# Shaping a nanobody against an N-acetyltransferase

The starting design is a nanobody that sets all three of its binding loops, or CDRs, against the [ribosomal protein bS18]-alanine N-acetyltransferase from Actinomycetota. Every structure here, and every verdict on whether binding rises, falls or holds, is computed rather than measured.

Target sequence: MIKNISVCNLKMAKELEEIENEIFTTAWPSETIKQKINNKEFKYWVYKKNDKLVAYLGVQFINDFIEILGIGVIKEYRKNGIAGELMNELLDFFNKSSYLKIILEVRESNDTAKNLYTKLGFNKISKRKNYYKNEDADIYLKEKVYV

Starting nanobody: EVQLVESGGGLVQPGGSLRLSCAASGFDFEYYDMYWVRQAPGKGLEWVATIRSYLGITYYVDSVKGRFTISRDNAKKSLYLQMNSLRAEDTAVYYCARPDGGGGRPLRPPYGPFYRGQGTLVTVSS

Here is the predicted structure of the unmutated complex.
Amino acid sequence: MIKNISVCNLKMAKELEEIENEIFTTAWPSETIKQKINNKEFKYWVYKKNDKLVAYLGVQFINDFIEILGIGVIKEYRKNGIAGELMNELLDFFNKSSYLKIILEVRESNDTAKNLYTKLGFNKISKRKNYYKNEDADIYLKEKVYV
Amino acid sequence: EVQLVESGGGLVQPGGSLRLSCAASGFDFEYYDMYWVRQAPGKGLEWVATIRSYLGITYYVDSVKGRFTISRDNAKKSLYLQMNSLRAEDTAVYYCARPDGGGGRPLRPPYGPFYRGQGTLVTVSS
């Protein structure tokens, strides 16, 4: 089956930097992204539409946790379910893996993202004060379900 | 007022151990990630370790992995750094740090300003 989602490679580092610059105040530079792509402790999925990279999801593996580093969709492609598709790709990977938990942090005010995470089975477990500039972060956790 | 007071530094031989402490006050300690950073003579600040506010999650710079252990006691509002197998290159002033706004990515040093104490000197010398 052909999918719009694939694993990021080194050729895509500059495009990732461009997306991060659109979304984050302090985006990772291309050299840092290249180092992460080459490091087995990290994994990035990318979403392409018409040969254009329009979204990504990056994670780090820490013991038995998967920590979401960032998920971003460029402005013109937002509200088209792309973030949900990227999250479903991560959840499929997670379910097939030996990792036990997924952790993410989100701005307290980002109700759209929080609604998505709740729908996907994440629960709020804590907060981190003043993490984003002048705004707290809510911490969400998904644990592996026994079958 | 945010206050961070480091202690436990000293002179130690290579291969030795020290435990650093940091007493925190003036903020809700349990809701903040906490950091150790260090400054070797003539060098800039280097991030050493992070402990998240939740789930006991820790991160270390590669040069100290397996030798240093960051920990916290939220009831005592205290941060610790257990340093084992010390090397000459670990010689530095060590600072306890808390972020001040501009949050970074979860796994790396703070990208924005941070509060720190006066530091505690660790000297590793034969």

Numbering is sequential along each chain and follows no antibody scheme. In CDR1, binder D28 and D33 form salt bridges with target K129 and R128, respectively. CDR2 lies across the target's strands, where acidic E67 and E105 sit beside hydrophobic I103, I125 and I139. CDR3 hydrogen-bonds to target Y131 and extends its R105 toward target E20, F24 and W28.

Each variant is made from the working design, the best so far, and compared with it.

## 1. D33K

Binder D33 in CDR1 rests against target R128 and pairs with its charge. What happens when lysine takes its place?

Prediction: The variant is a far poorer predicted binder and is dropped. No reliable pose emerges, but the likely trouble is that a positive charge beside R128 turns attraction into repulsion.

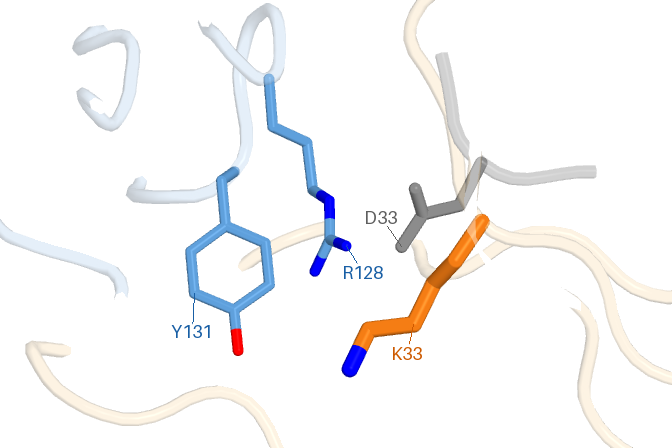
D33K near target R128 and Y131, with the old side chain gray, the new one orange and target residues blue. Throughout, dashed lines are the polar contacts of just the one model drawn; the text counts only contacts that most of the models share.

## 2. G102W

Binder G102 in CDR3 only grazes target Y131. What does a bulky tryptophan do here?

Prediction: The swap is predicted to be harmless, with no gain to keep. Tryptophan also just brushes Y131, while binder K65 and P106 lose contact with target E41 and E67, respectively. The ring apparently finds little to rest on.

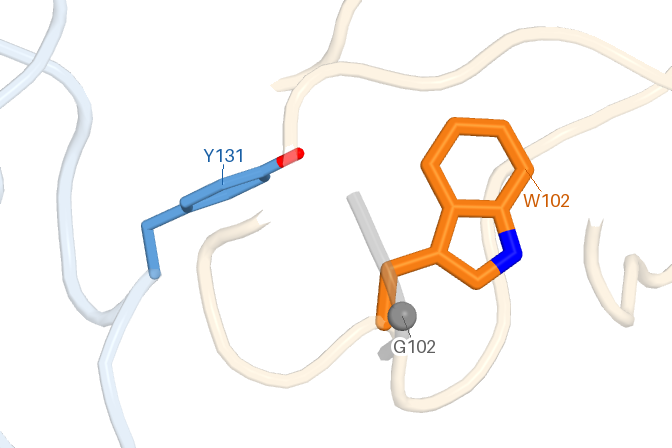
G102W beside target Y131, with the old binder overlaid on the new pose.

## 3. G103V

Next door, binder G103 shares a backbone hydrogen bond with target Y131. How does a branched valine fare?

Prediction: Modelled binding is about the same, and glycine stays. Valine gives up that bond and meets target T26, while binder G102 bonds to the backbones of target N130 and K133. The loop seems to exchange one hold for a comparable one.

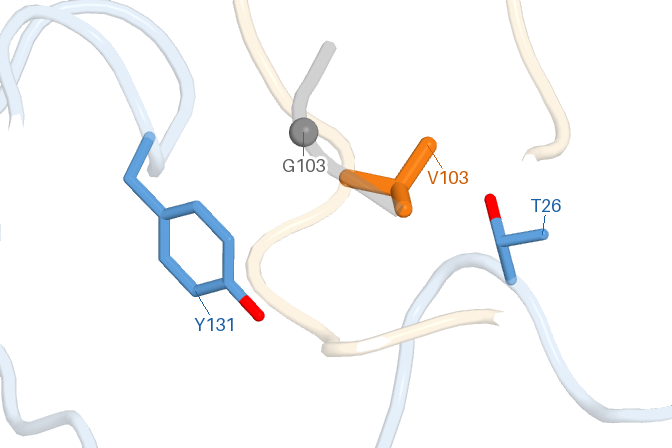
G103V with target T26 and Y131.

## 4. D33I

Return to binder D33 and its salt bridge with target R128. What if the replacement is an uncharged isoleucine?

Prediction: This is predicted to be very harmful, and the binder finds no convincing placement. Since both a positive and a neutral replacement fare badly, the aspartate's attraction to R128 probably matters in itself. D33 stays.

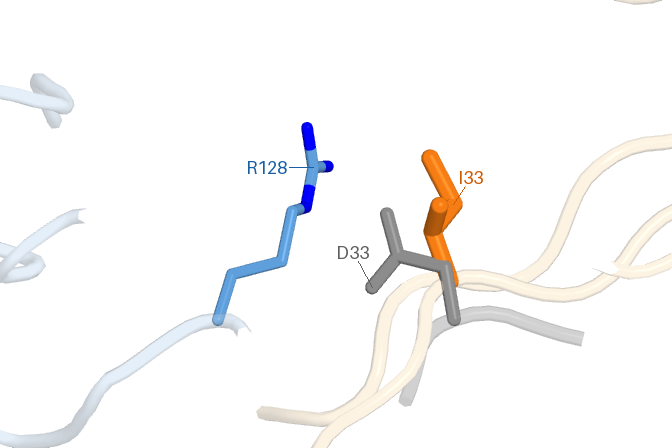
D33I beside target R128.

## 5. L107F

Binder L107 in CDR3 nestles against target F42, Q60 and L69. Does an aromatic ring change matters?

Prediction: Expected binding holds level, so leucine remains. Phenylalanine keeps F42 and Q60 but loses L69, suggesting that this patch accommodates either hydrophobic shape without rewarding extra size.

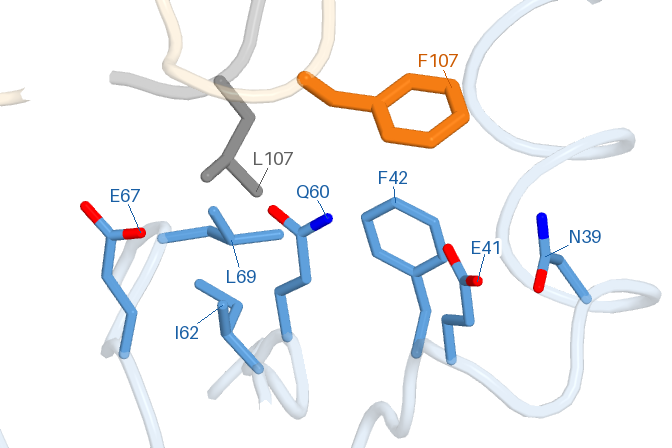
L107F among target residues including F42, Q60 and L69.

## 6. Y31E

Binder Y31 in CDR1 lies along target K127 and K129, with a backbone hydrogen bond to the latter. How does glutamate compare beside these lysines?

Prediction: The variant is an equally good predicted binder, or nearly so, and is not adopted. Glutamate forms a salt bridge with K129 but loses K127 and the backbone bond. The new charge pair may simply offset those losses.

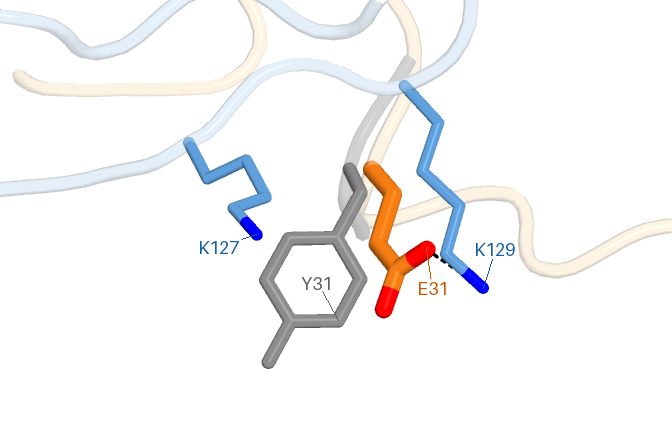
Y31E with target K127 and K129.

## 7. L55W and L107R

Binder L55 in CDR2 touches target I103 and I125, while binder L107 meets target F42, Q60 and L69. What follows if they become tryptophan and arginine?

Prediction: Together the swaps make a poorer predicted binder, and both are set aside. The pose is too uncertain for contacts to explain why, and neither swap can be singled out.

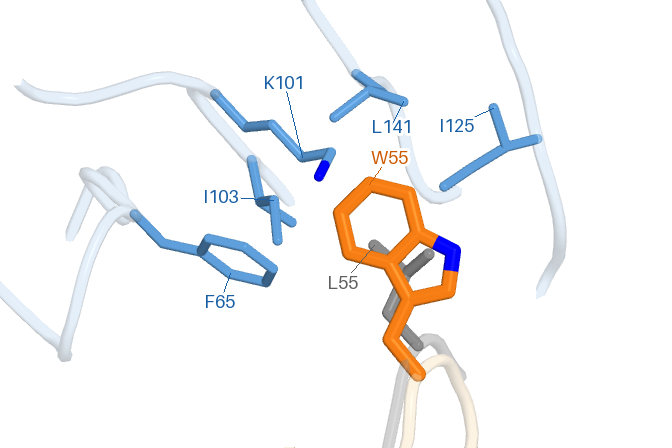
L55W among target residues including F65, I103, I125 and L141.

## 8. R52Y

Binder R52 in CDR2 forms salt bridges with target E67 and E105, close to the positive target R128. What comes of putting tyrosine here?

Prediction: The swap is predicted to be helpful and enters the working design. Tyrosine hydrogen-bonds to E67 and lies against both E67 and R128. Binder Y54 now reaches R128 too, and CDR3 gains hydrogen bonds to the target's backbone. A neutral, polar ring plausibly suits this patch of mixed charge because it engages the acid without repelling the arginine.

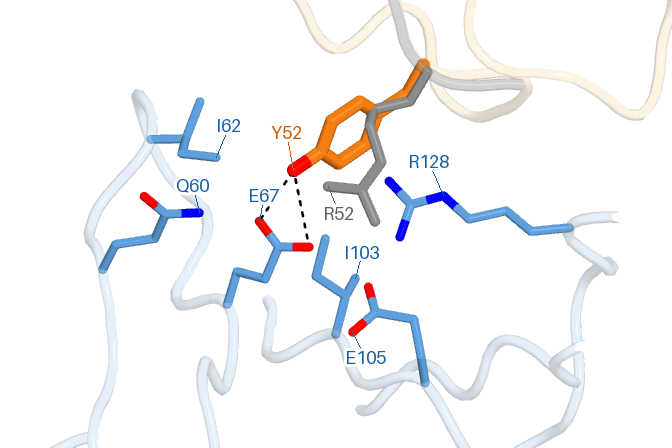
R52Y with target residues including E67, E105 and R128.

## 9. Y54F

Binder Y54 contacts target I103, R128 and I139 and hydrogen-bonds to target E105. What is the effect of removing its hydroxyl?

Prediction: The result is a better predicted binder, and F54 is carried forward. Phenylalanine keeps the ring contacts without the E105 bond, and binder R105 gains a hydrogen bond to the backbone of target L69. Perhaps the hydroxyl's bond does not repay the cost of taking a polar group out of water.

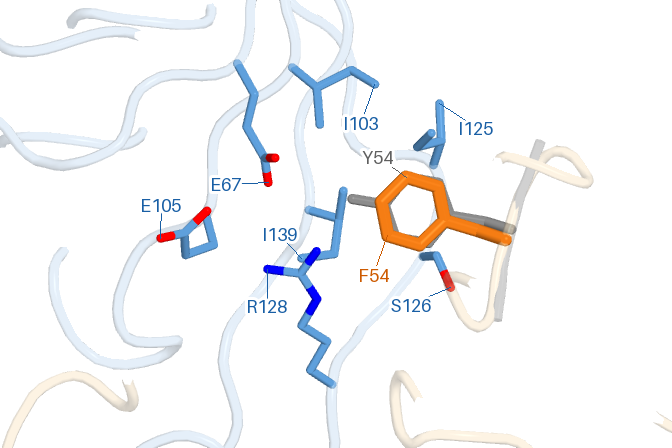
Y54F with target residues including I103, E105, R128 and I139.

## 10. G101R and G104L

In the working design, binder G101 has no lasting partner, and G104 only skims target Y131 and Y132. How does CDR3 respond when both acquire side chains?

Prediction: The pair is predicted to be harmful and is discarded. Arginine meets target N130 and Y131, while leucine touches target F24 and makes a backbone hydrogen bond with target R107. However, binder Y31 and Y32 lose their packing against target K127 and K129, respectively. The new contacts may come at the expense of CDR1's fit.

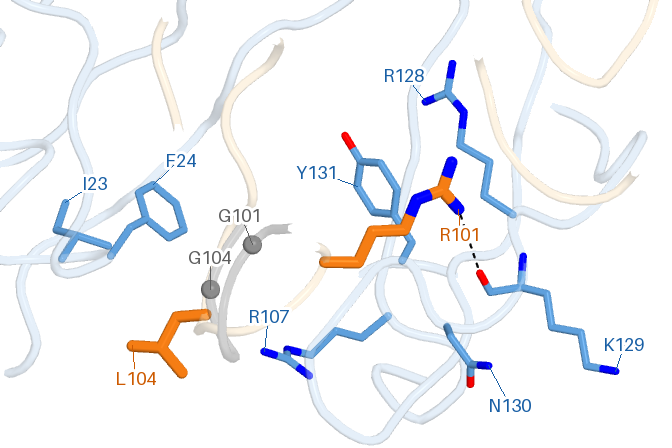
G101R and G104L with target residues including F24, R107, N130 and Y131.

## 11. L107G

Binder L107 now leans on target W28 in the working design. What happens if its side chain is removed?

Prediction: This variant is a poorer predicted binder, so the working design stands. Glycine scarcely reaches W28, and the likely cost is hydrophobic contact lost with nothing in return.

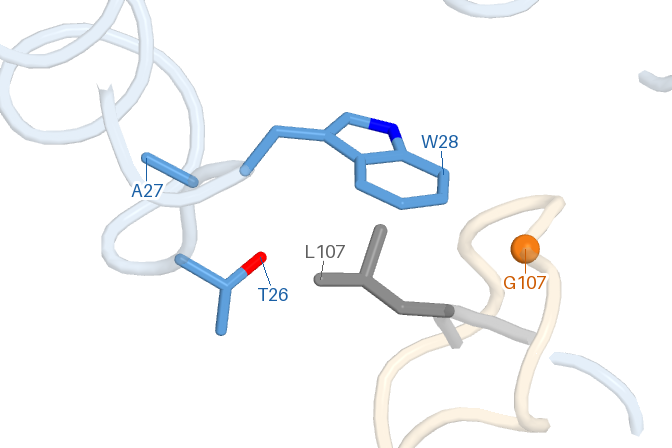
L107G near target T26, A27 and W28.

## 12. L107G and R108Q

Binder L107 rests on target W28, and its neighbour R108 makes only glancing contact with target K36 and Q60. What if glycine at 107 comes with glutamine at 108?

Prediction: The combination is predicted to be helpful, and both swaps join the working design. G107 sits lightly by target Q60, E67 and L69, while Q108 makes a backbone hydrogen bond with Q60 and touches target I62. Binder Y59, G102 and P106 also gain contacts.

Because L107G alone lowers predicted binding, R108Q makes the difference in this setting. Glycine's flexibility may let glutamine settle against the strand, though R108Q is not tried by itself.

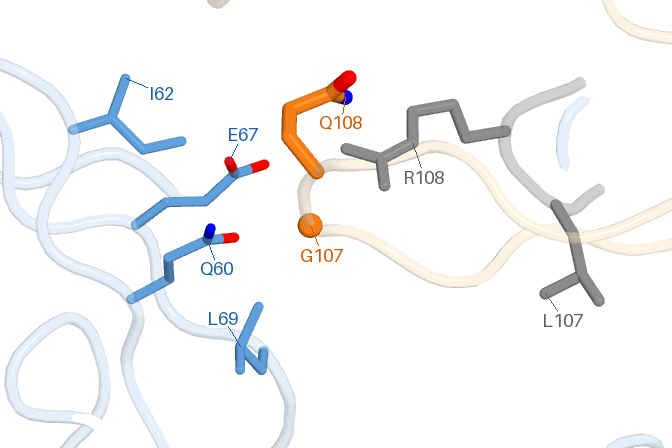
L107G and R108Q with target Q60, I62, E67 and L69, the old binder overlaid on the new pose.

## 13. Y32T and Q108R

Binder Y32 lies against target K129, and binder Q108 engages target Q60 and I62. Where do threonine at 32 and a return to arginine at 108 lead?

Prediction: They give a poorer predicted binder and are not kept. Threonine has no stable partner, binder D28 loses its salt bridge with K129, and arginine turns to target W28. Both loops lose contacts, so either swap could be responsible.

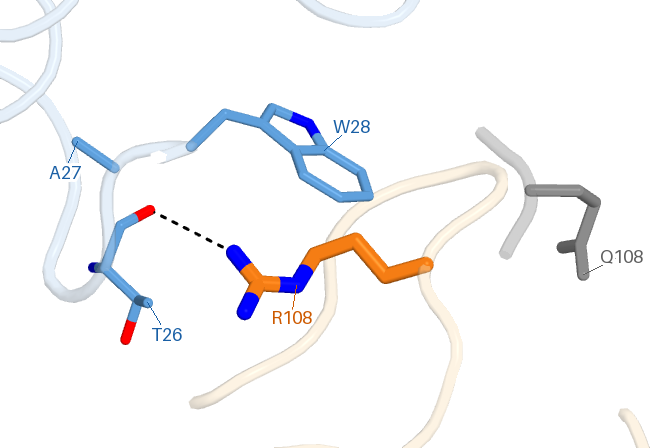
Q108R near target T26, A27 and W28, with the old binder overlaid on the new pose.

## 14. Y52R and G107L

Binder Y52 hydrogen-bonds to target E67 and touches target I103, while binder G107 hardly meets the surface. What does restoring both starting residues do?

Prediction: The variant is a far poorer predicted binder and is dropped. Arginine regains salt bridges with target E67 and E105 but again sits near target R128, which binder F54 no longer touches. Leucine returns to target W28. Renewed repulsion would fit variant 8, although the leucine may contribute.

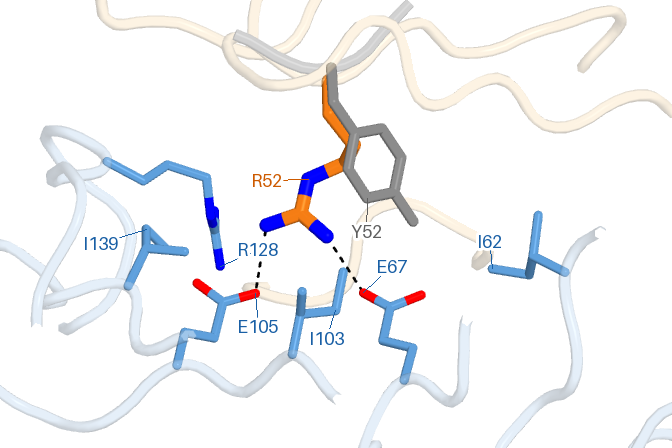
Y52R with target residues including E67, E105 and R128.

## 15. Y32Q and Q108H

Binder Y32 still flanks target K129, with binder Q108 against target Q60 and I62. How do glutamine at 32 and histidine at 108 compare?

Prediction: These swaps are predicted to be harmful, and neither is retained. Q32 hydrogen-bonds to the backbone of K129, and H108 keeps the backbone bond with Q60 but loses I62. Hydrogen bonds seem not to make up for the lost packing, though the swaps' effects cannot be separated.

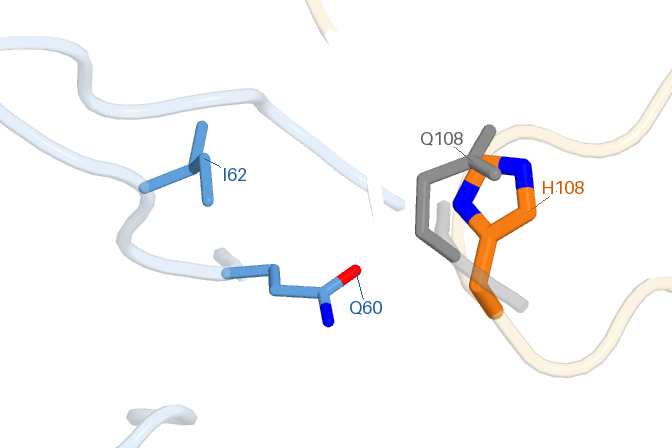
Q108H beside target Q60 and I62.

## 16. F54Y and Q108P

Binder F54 sits among target I103, R128 and I139, and binder Q108 holds target Q60 and I62. What happens with the hydroxyl back at 54 and proline at 108?

Prediction: A much poorer predicted binder results, leaving the working design unchanged. Tyrosine recovers its bond to target E105 but loses I103. Proline leaves Q60 and I62 for a backbone hydrogen bond with target K36. Variant 9 suggests a cost for the hydroxyl, and proline's rigid backbone may add to it.

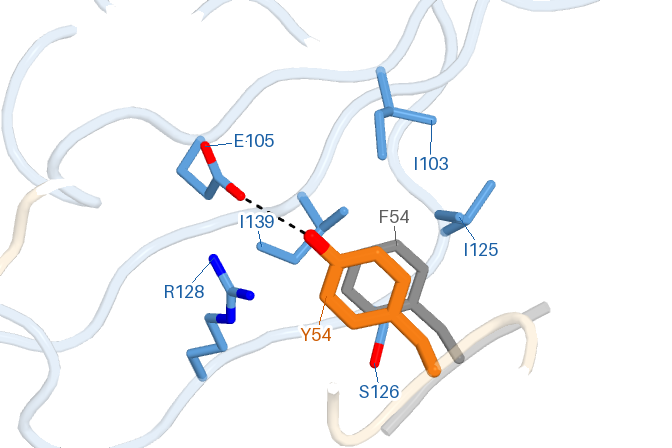
F54Y with target residues including I103, E105, R128 and I139.

## What this target wants

The best design overall is variant 12, carrying R52Y, Y54F, L107G and R108Q. It is a far better predicted binder than the start, with a confidently modelled interface.

Final nanobody: EVQLVESGGGLVQPGGSLRLSCAASGFDFEYYDMYWVRQAPGKGLEWVATIYSFLGITYYVDSVKGRFTISRDNAKKSLYLQMNSLRAEDTAVYYCARPDGGGGRPGQPPYGPFYRGQGTLVTVSS

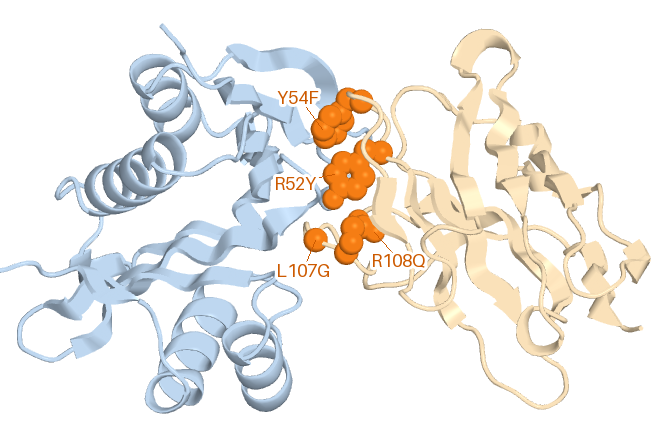
The final complex, with the target pale blue, the binder pale orange and side chains that differ from the start as orange spheres.

In CDR1, the predictions favor aspartate at 33, facing target R128, over lysine or isoleucine. Binder D28, Y31 and Y32 gather around target K129. Position 31 tolerates glutamate, while Y32 is replaced only in paired swaps, both unfavorable.

In CDR2, they favor neutral aromatic rings: tyrosine at 52 to bond with target E67, and phenylalanine at 54 against target I103, R128 and I139. Arginine at 52 and tyrosine at 54 are disfavored despite their extra polar contacts. Binder L55, I57 and Y59 extend the packing across the target's strands.

In CDR3, the favored design keeps glycines at 102 and 104 for backbone bonds with target Y131, and R105 against target E20, F24 and W28. The predictions favor glycine at 107 together with glutamine at 108, and disfavor that glycine alone. Added bulk in the binder's glycine run from 101 to 104 brings no predicted gain, even where it creates new contacts.